User: The target is a YCII-related domain-containing protein.

Target sequence: MPTVIRAYFRTGIAAARLQHRPDHIRHIAAHLPEIVCAGALCDEAQAPRGLFLAVQGDSAQARALIESDPYHRAGLFERVETEPFLQFVPHANPRLLDEELERALQSAAAAAT

Starting antibody Fv: VH: QVQLQESGPGLVKPSETLSLTCTVSGFSSDNYQYHWVRQAPGKGLEWLGVIIGLSITEYNTPFTSRLTISVDTSKNQFSLKLSSVTAADTAVYYCARYGRNGKIHWGQGTLVTVSS VL: EIVLTQSPDFQSVTPKEKVTITCRASQSVSIYLHWYQQKPDQSPKLLIKHASTLASGIPSRFSGSGSGTDFTLTINSLEAEDAATYYCQQMSEFPVTFGQGTKLEIK

This is the structural model for those sequences.
Amino acid sequence: MPTVIRAYFRTGIAAARLQHRPDHIRHIAAHLPEIVCAGALCDEAQAPRGLFLAVQGDSAQARALIESDPYHRAGLFERVETEPFLQFVPHANPRLLDEELERALQSAAAAAT
Amino acid sequence: QVQLQESGPGLVKPSETLSLTCTVSGFSSDNYQYHWVRQAPGKGLEWLGVIIGLSITEYNTPFTSRLTISVDTSKNQFSLKLSSVTAADTAVYYCARYGRNGKIHWGQGTLVTVSS
Amino acid sequence: EIVLTQSPDFQSVTPKEKVTITCRASQSVSIYLHWYQQKPDQSPKLLIKHASTLASGIPSRFSGSGSGTDFTLTINSLEAEDAATYYCQQMSEFPVTFGQGTKLEIK
């Protein structure tokens, strides 16, 4: 079961972020086998305000990954949050939605009685 | 099932370029890691480098001036070129793919001998 | 670069005994340490990933522990087929590095 990471930048760090961005990208590349998806969280002006990642493994593995990120080592995040994530879409199992619907219909039928 | 197979000349002359190709069944344009590792006779494993996706490369420090790793997606292959070889480059060469959920697939290895 | 030092380099072991192999990293690798088994003329085979997770199809007599700089591979009851060379590998950062290897033989 994957874990979601949300890491939010402190204010006033744009220059430091750009300085560390090459090493950050290499860190992401080194961990691609563990990453389900990743991207930048942005404000309405499309300026980066944080990172979003969904990574394979539990909370301990997710924390190990983000704590080794060059942005984290440089102290650029004000907050890092993790939580478990049940991934439905996209998914490697092409029948996942069918299977989840079958379970949901069974549960709905049981609740009606 | 992903399978990897190394191919190339088993004998290379000193000062020439060692060229190897790894053919990957089920090659993907997803950003997988494609590694080269070698093992000199009776010695341990030595990591040479990696290509990630199509163009992100990292090379082990002793090889940065001599090693090139590249991808040919039309042939489902990634390749190694090691220039200016000496007898110290005699080894079994392995290709490997580091995939999802920490799965690692290794090729069978191919011996390359550097000799006159 | 991160140097991995294994101990011992070589061990001759009686079947059914417990075997412990250590790997020390020159700096923290977090949990990104893997263990391989290699038999003569074969490719390396993954035993343990992420310090302690048993790879698919690997017998439960194998286990791994540690984080940071000190890691241990344990074989609880050695079988004759476990005679091989064992390597640790870190993938915390590039360049990827391996330990020097530990050769196990059966007495």
């Amino acid at each position: 079961m994957p874990t979601v990471i949300r890491a939010y930048f402190r204010t006033g760090i744009a220059a430091a972020r750009l300085q560390h961005r090459p090493d950050h990208i290499r860190h992401i590349a080194a961990h691609l086998p563990e990453i389900v998806c990743a991207g930048a969280l942005c404000d309405e002006a499309q300026a980066p305000r944080g990172l979003f990642l969904a990574v394979q493994g539990d909370s301990a593995q997710a924390r190990a990954l983000i704590e080794s990120d060059p942005y984290h080592r440089a102290g650029l995040f004000e907050r890092v949050e993790t939580e478990p994530f049940l991934q439905f879409v996209p998914h490697a199992n092409p029948r996942l939605l069918d299977e989840e619907l079958e379970r949901a219909l069974q549960s709905a039928a049981a609740a009606a009685t | 099932q992903v399978q990897l197979q190394e191919s190339g000349p088993g004998l290379v002359k000193p000062s020439e370029t060692l060229s190897l190709t790894c053919t990957v069944s089920g090659f993907s344009s997803d950003n997988y890691q494609y590694h080269w590792v070698r093992q000199a006779p009776g010695k341990g494993l030595e990591w040479l480098g990696v290509i990630i996706g199509l163009s992100i490369t990292e090379y082990n420090t002793p090889f940065t001036s001599r090693l090139t790793i590249s991808v040919d997606t039309s042939k489902n292959q990634f390749s190694l070129k090691l220039s200016s070889v000496t007898a110290a480059d005699t080894a079994v060469y392995y290709c490997a793919r580091y995939g999802r959920n920490g799965k690692i697939h290794w090729g069978q290895g191919t011996l390359v001998t550097v000799s006159s | 670069e991160i140097v991995l030092t294994q101990s011992p380099d070589f061990q001759s072991v009686t079947p059914k005994e417990k075997v412990t192999i250590t790997c020390r990293a020159s700096q923290s690798v977090s949990i990104y340490l893997h263990w391989y088994q290699q038999k003569p003329d074969q490719s390396p085979k993954l035993l343990i990933k992420h310090a302690s997770t048993l790879a698919s199809g690997i017998p439960s007599r194998f286990s791994g522990s540690g984080s940071g700089t000190d890691f241990t591979l344990t074989i609880n009851s050695l079988e004759a087929e476990d005679a091989a060379t064992y390597y640790c590998q870190q993938m915390s950062e590039f360049p990827v590095t391996f330990g020097q290897g530990t050769k196990l033989e059966i007495k």

Expert: All structures and binding effects here are predicted rather than measured, and they may be mistaken.

User: Number each chain sequentially, with H: for heavy, L: for light and no prefix for the target. Does H:T57→V damage binding?

Expert: It doesn't; predicted binding is stable. This CDR-H2 threonine only grazes R26, and valine makes no lasting contact, so the hydroxyl seems dispensable. The starting sequence remains the working design.

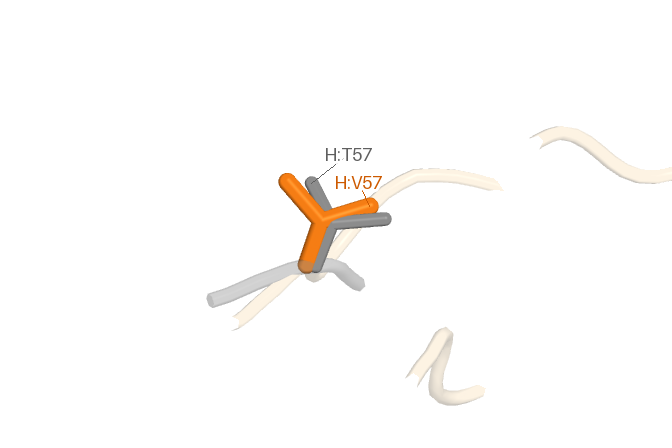
H:T57→V, with no target residue near enough to draw; close-ups show old side chains in gray, new ones in orange and target residues in blue. Each close-up shows one of several predicted models, with close polar atoms joined by dashes; only those that persist from model to model count as bonds in the text.

User: Categorise H:Y98→F: affinity-enhancing, affinity-reducing or affinity-neutral.

Expert: Affinity-neutral, as modelled. Either ring at this CDR-H3 position just brushes P33, which suggests that the tyrosine hydroxyl adds little. H:Y98 stays.

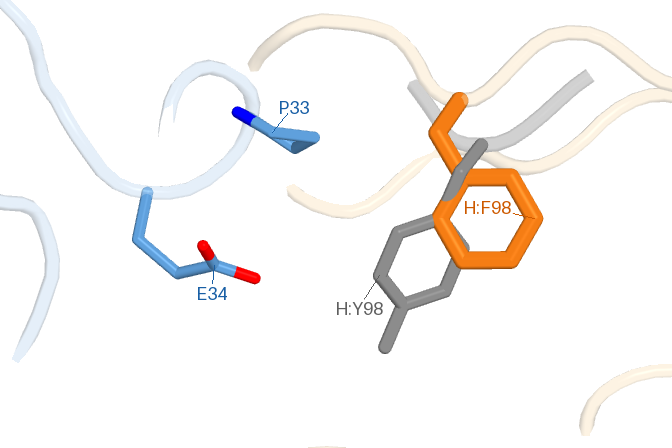
H:Y98→F beside target P33 and E34.

User: I only have budget for variants that improve binding. Does H:R100→N qualify?

Expert: It doesn't; predicted binding goes down. The CDR-H3 arginine lightly touches P33 and Q56, while the asparagine variant cannot be placed reliably on the target. Such faint contacts don't explain the loss. Arginine is kept.

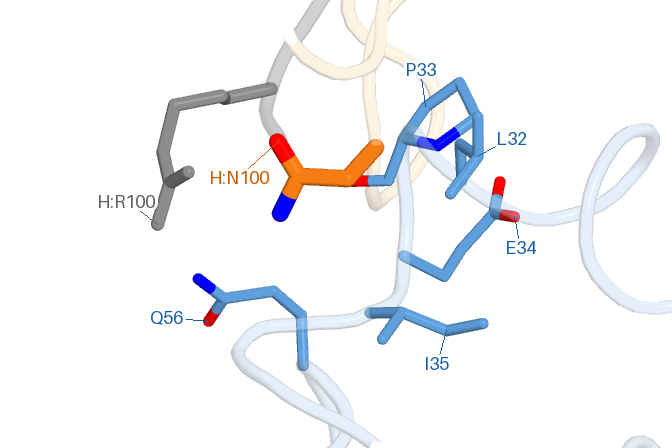
H:R100→N laid onto the working design's pose, with target L32, P33, E34, I35 and Q56.

User: Assess whether H:G102→Y damages binding.

Expert: It doesn't; predicted binding improves. Glycine at this CDR-H3 position has no persistent contact, whereas tyrosine lies against P33 and E34 and hydrogen-bonds to E34. It probably helps by covering unused surface and giving the glutamate a polar partner. Elsewhere, H:N101 settles against Q56 and L:Y32 against A64. This becomes the working design.

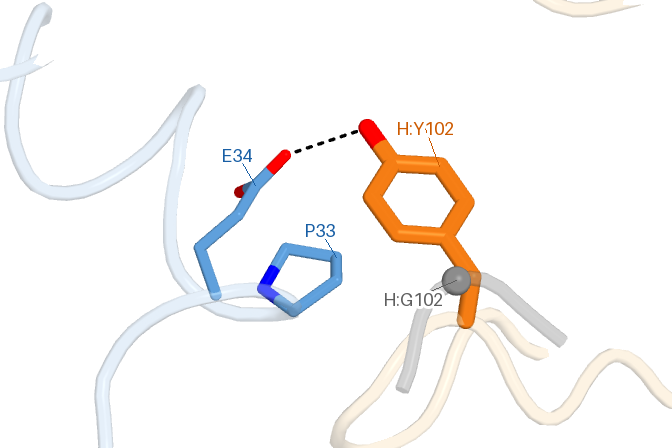
H:G102→Y beside target P33 and E34.

User: How would you categorise H:G99→A + H:R100→K?

Expert: Affinity-neutral in the prediction. In CDR-H3, alanine skims P33 as glycine does, and lysine trades arginine's light touch on P33 for a hydrogen bond to the V36 backbone. The L:S92 backbone also bonds to H31. However, H:N101 loses its packing with Q56, and L:Y32 loses its A64 packing and its bond to the L65 backbone. Gains and losses may cancel, and neither mutation is kept.

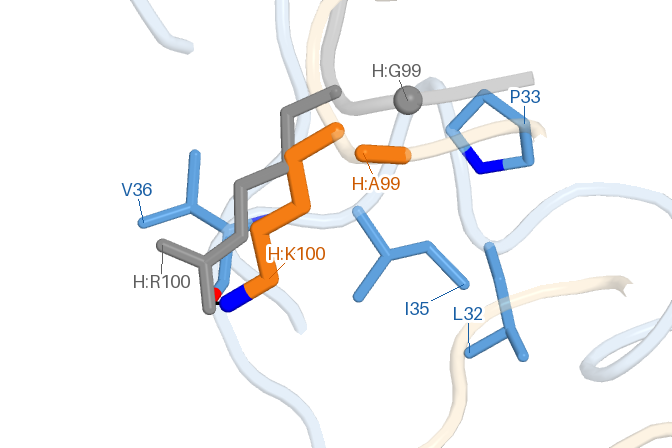
H:G99→A + H:R100→K with target L32, P33, I35 and V36.

User: Does L:Y32→L earn a place in my budget?

Expert: It doesn't; predicted binding falls sharply. This CDR-L1 tyrosine nestles among H31, E34, A64 and L65 and hydrogen-bonds to the L65 backbone. With leucine, no dependable binding arrangement emerges. A smaller, branched side chain probably cannot span the surface that a flat ring covers. Tyrosine stays.

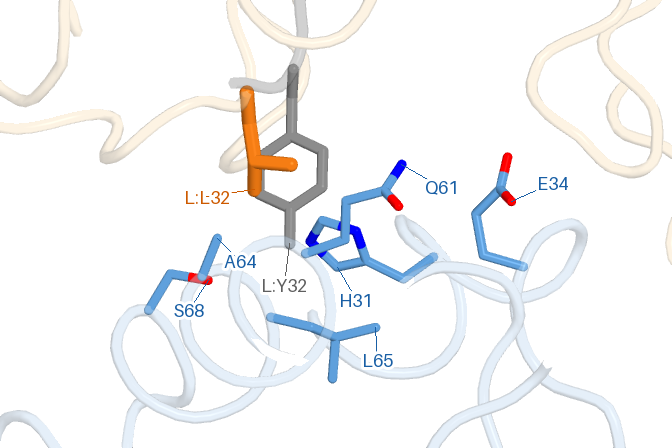
L:Y32→L with target H31, E34, Q61, A64, L65 and S68.

User: Does H:T57→Q harm binding?

Expert: It doesn't; computed binding holds steady. Despite its length, glutamine finds no stable partner to replace threonine's faint contact with R26. As in the valine round, the working design is unchanged.

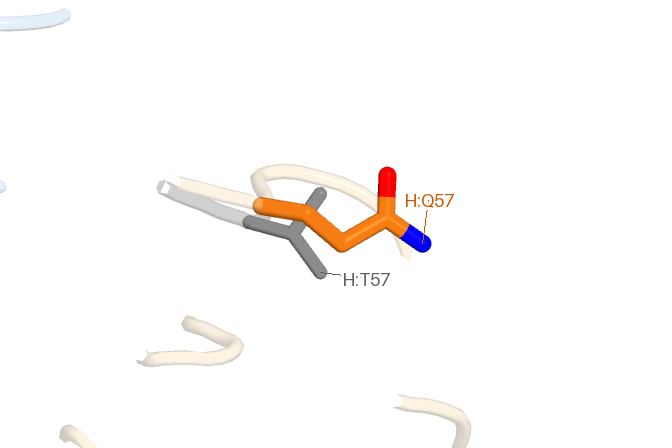
H:T57→Q, with no target residue close enough to show.

User: Which category fits L:S30→L?

Expert: Affinity-neutral, by prediction. Leucine in CDR-L1 rests against A64, which serine only grazes, and the backbones of H:T57 and L:S92 gain hydrogen bonds to R26 and H31, respectively. But L:Y32 loses its A64 packing, so that contact may simply change hands. Serine stays.

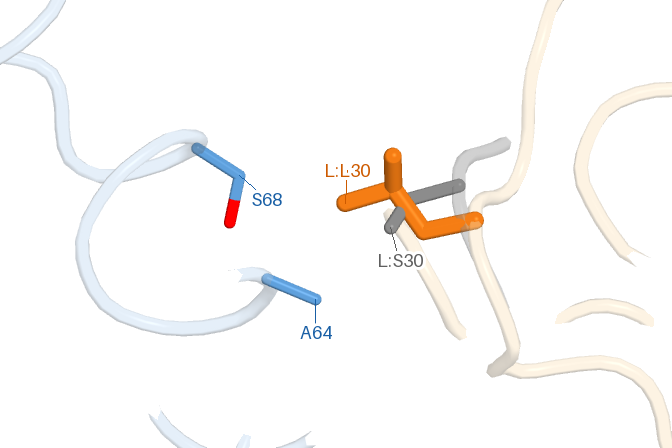
L:S30→L near target A64 and S68.

User: Does L:F94→Y qualify as an improvement?

Expert: It doesn't; predicted binding is flat. Both rings sit against A30 from CDR-L3, and the added hydroxyl gains no target partner. Phenylalanine is retained.

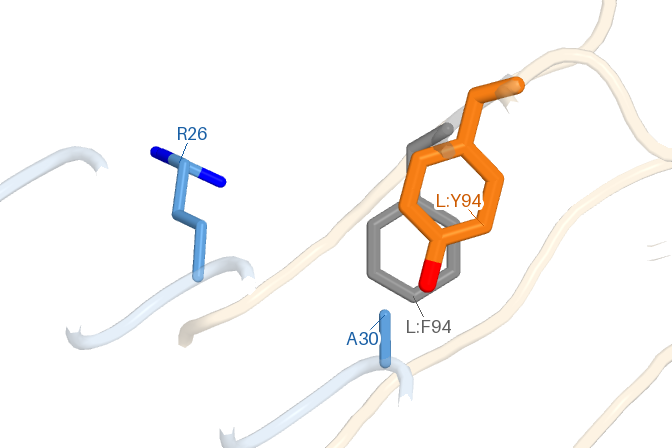
L:F94→Y near target R26 and A30.

User: Assess whether L:M91→I weakens binding.

Expert: It doesn't; modelled binding is stable. Both hydrophobic side chains at this CDR-L3 position merely brush A30 and H31. H:Y102 loses its packing against E34, at no evident cost. The mutation is not carried forward.

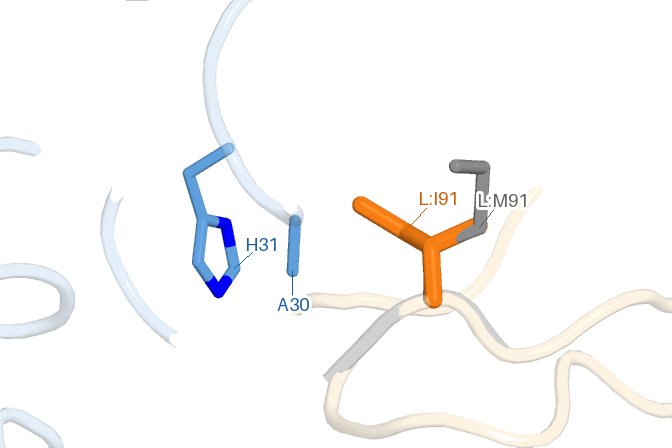
L:M91→I beside target A30 and H31.

User: Is H:I52→F enhancing, reducing or neutral?

Expert: It is predicted to be affinity-reducing. The CDR-H2 isoleucine rests on A29. Phenylalanine reaches both A29 and L32, and H:Q33 also gains contact with L32, so the contacts don't account for the decline. The bulkier ring may fit less comfortably against this helix. Isoleucine stays.

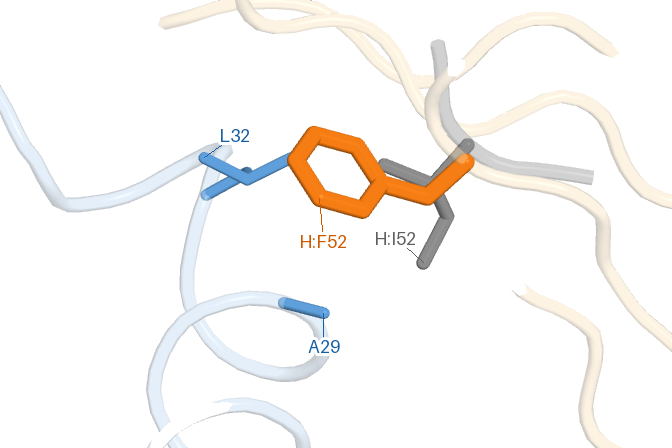
H:I52→F beside target A29 and L32.

User: Is L:Y32→L + L:M91→I worth my budget?

Expert: It isn't; predicted binding goes down. Leucine keeps H31 but loses tyrosine's contacts with E34, A64 and L65. Isoleucine grazes H31 and E34 instead of A30 and H31, while L:H50 gains packing and a hydrogen bond with Q61. The single-mutation rounds point to the missing ring as the likely cause. Neither mutation is adopted.

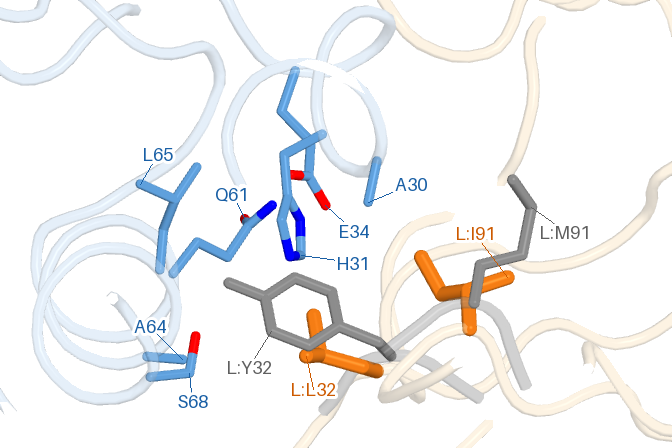
L:Y32→L + L:M91→I with target A30, H31, E34, Q61, A64, L65 and S68.

User: Does H:Q33→L damage binding?

Expert: It doesn't; binding is expected to hold. The CDR-H1 glutamine hydrogen-bonds to the backbones of A29 and A30 and leans on P33. Leucine gives up those bonds and lies against L32 and P33.

Elsewhere, H:E58 gains packing with R26, H:R100 bonds to the V36 backbone, and the L:S92 backbone bonds to H31. Meanwhile H:Y102 loses its hold on E34, and L:Y32 its packing with A64. It looks like an even trade, and glutamine stays.

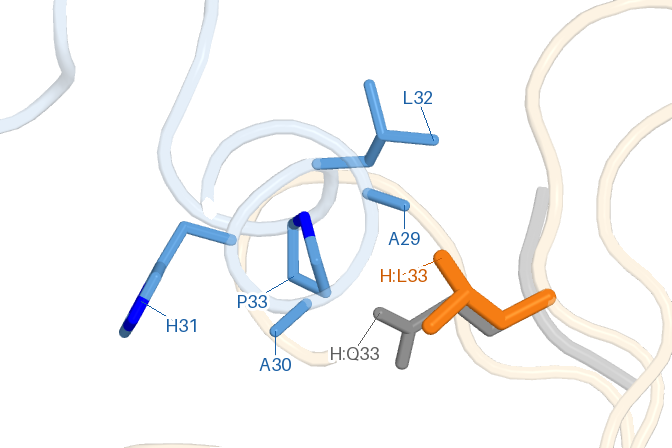
H:Q33→L with target A29, A30, H31, L32 and P33.

User: Categorise L:I31→L.

Expert: Affinity-neutral, as computed. The CDR-L1 isoleucine meets Q61 and A64, while leucine keeps only Q61. L:Y32 also slips from A64, suggesting that close contact with this alanine is not essential. The working design keeps isoleucine.

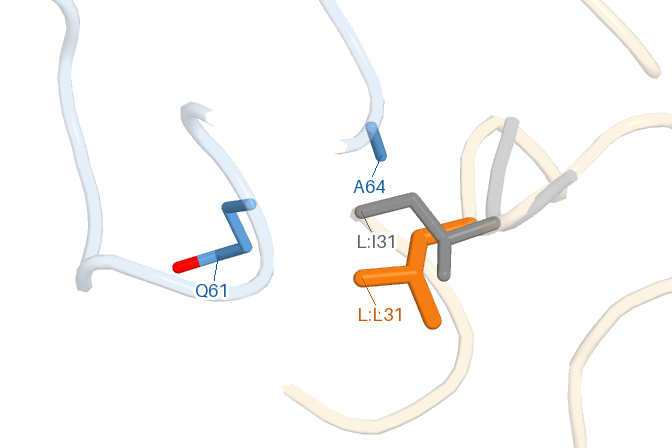
L:I31→L beside target Q61 and A64.

User: Does L:Y32→F qualify for the budget?

Expert: It qualifies; predicted binding goes up. Phenylalanine keeps the ring contacts with H31, E34, A64 and L65 but loses the bond to the L65 backbone. The L:S92 backbone gains a bond to H31, and L:F94 reaches A29. Taken with the leucine rounds, this suggests that the ring is what matters, and that the hydroxyl's bond may not repay the cost of shedding water. The mutation joins the working design.

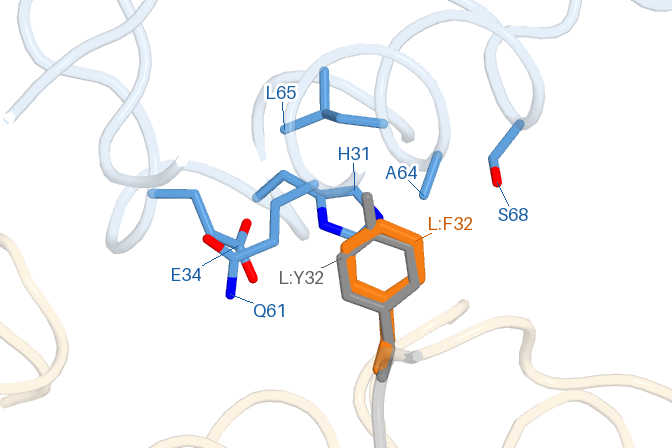
L:Y32→F with target H31, E34, Q61, A64, L65 and S68.

User: Assess whether H:N31→D hurts binding.

Expert: It doesn't; predicted binding is about the same. Aspartate in CDR-H1 sits more closely against L32 than asparagine does, but a charged group probably gains little from a hydrophobic neighbour. Asparagine stays.

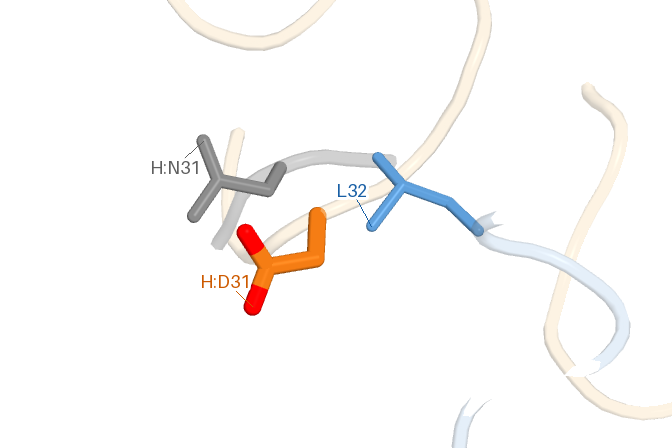
H:N31→D beside target L32.

User: Which category does H:N101→Q + L:H50→M fall into?

Expert: Affinity-neutral, as modelled. Glutamine in CDR-H3 preserves both the backbone-to-backbone hydrogen bond with P33 and the contact with Q56. Methionine in CDR-L2 still lies against E34 but lacks histidine's hydrogen bond to it. That bond may be dispensable, though the pairing could hide opposing effects. Neither mutation is kept.

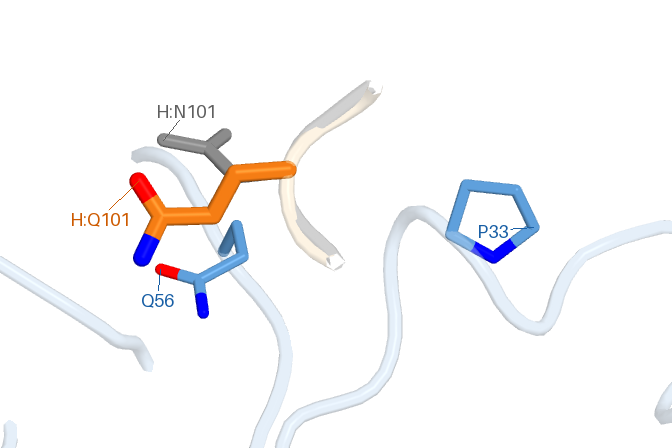
H:N101→Q beside target P33 and Q56.

User: Should my budget cover L:H50→S + L:S92→L?

Expert: It should; predicted binding goes up. The small serine gives up histidine's packing and hydrogen bond with E34, and only skims E34 and Q61. Leucine in CDR-L3 keeps the bond to H31, which comes from its backbone. These contacts don't explain the gain, and neither mutation can be credited alone. Both enter the working design.

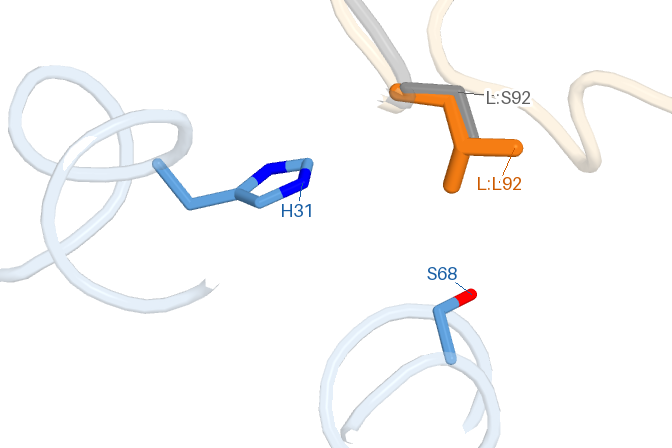
L:S92→L near target H31 and S68.

User: Which design is best overall?

Expert: The one carrying H:G102→Y + L:Y32→F + L:H50→S + L:S92→L. It is predicted to bind far better than the start, with a confidently modelled interface.

Its sequence: VH: QVQLQESGPGLVKPSETLSLTCTVSGFSSDNYQYHWVRQAPGKGLEWLGVIIGLSITEYNTPFTSRLTISVDTSKNQFSLKLSSVTAADTAVYYCARYGRNYKIHWGQGTLVTVSS VL: EIVLTQSPDFQSVTPKEKVTITCRASQSVSIFLHWYQQKPDQSPKLLIKSASTLASGIPSRFSGSGSGTDFTLTINSLEAEDAATYYCQQMLEFPVTFGQGTKLEIK

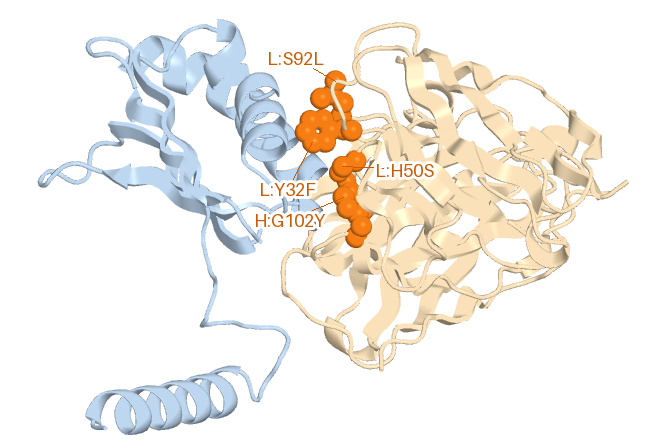
The whole final complex, with the target pale blue, the binder pale orange and side chains that differ from the start as orange spheres.

User: What does this target want from a binder?

Expert: The predictions favor aromatic rings at particular spots on its helices: tyrosine at H:102 to cover P33 and bond to E34, and phenylalanine at L:32 to span H31, E34, A64 and L65. They also favor serine at L:50 together with leucine at L:92.

Around these, the modelled interface uses hydrophobic side chains against the target's alanines, with H:I52 on A29, L:F94 on A29 and A30, and L:I31 on A64 and Q61. Polar support comes from a salt bridge between H:E58 and R26, a hydrogen bond from L:T53 to Q61, and bonds from H:Q33, H:R100 and H:N101 to the target's backbone.

The predictions argue against leucine at L:32, phenylalanine at H:52 and asparagine at H:100, where the long, positive arginine or lysine appears acceptable. The swaps tried at marginal positions such as H:57, H:98 and L:91 offer little, and added contacts alone do not ensure better predicted binding.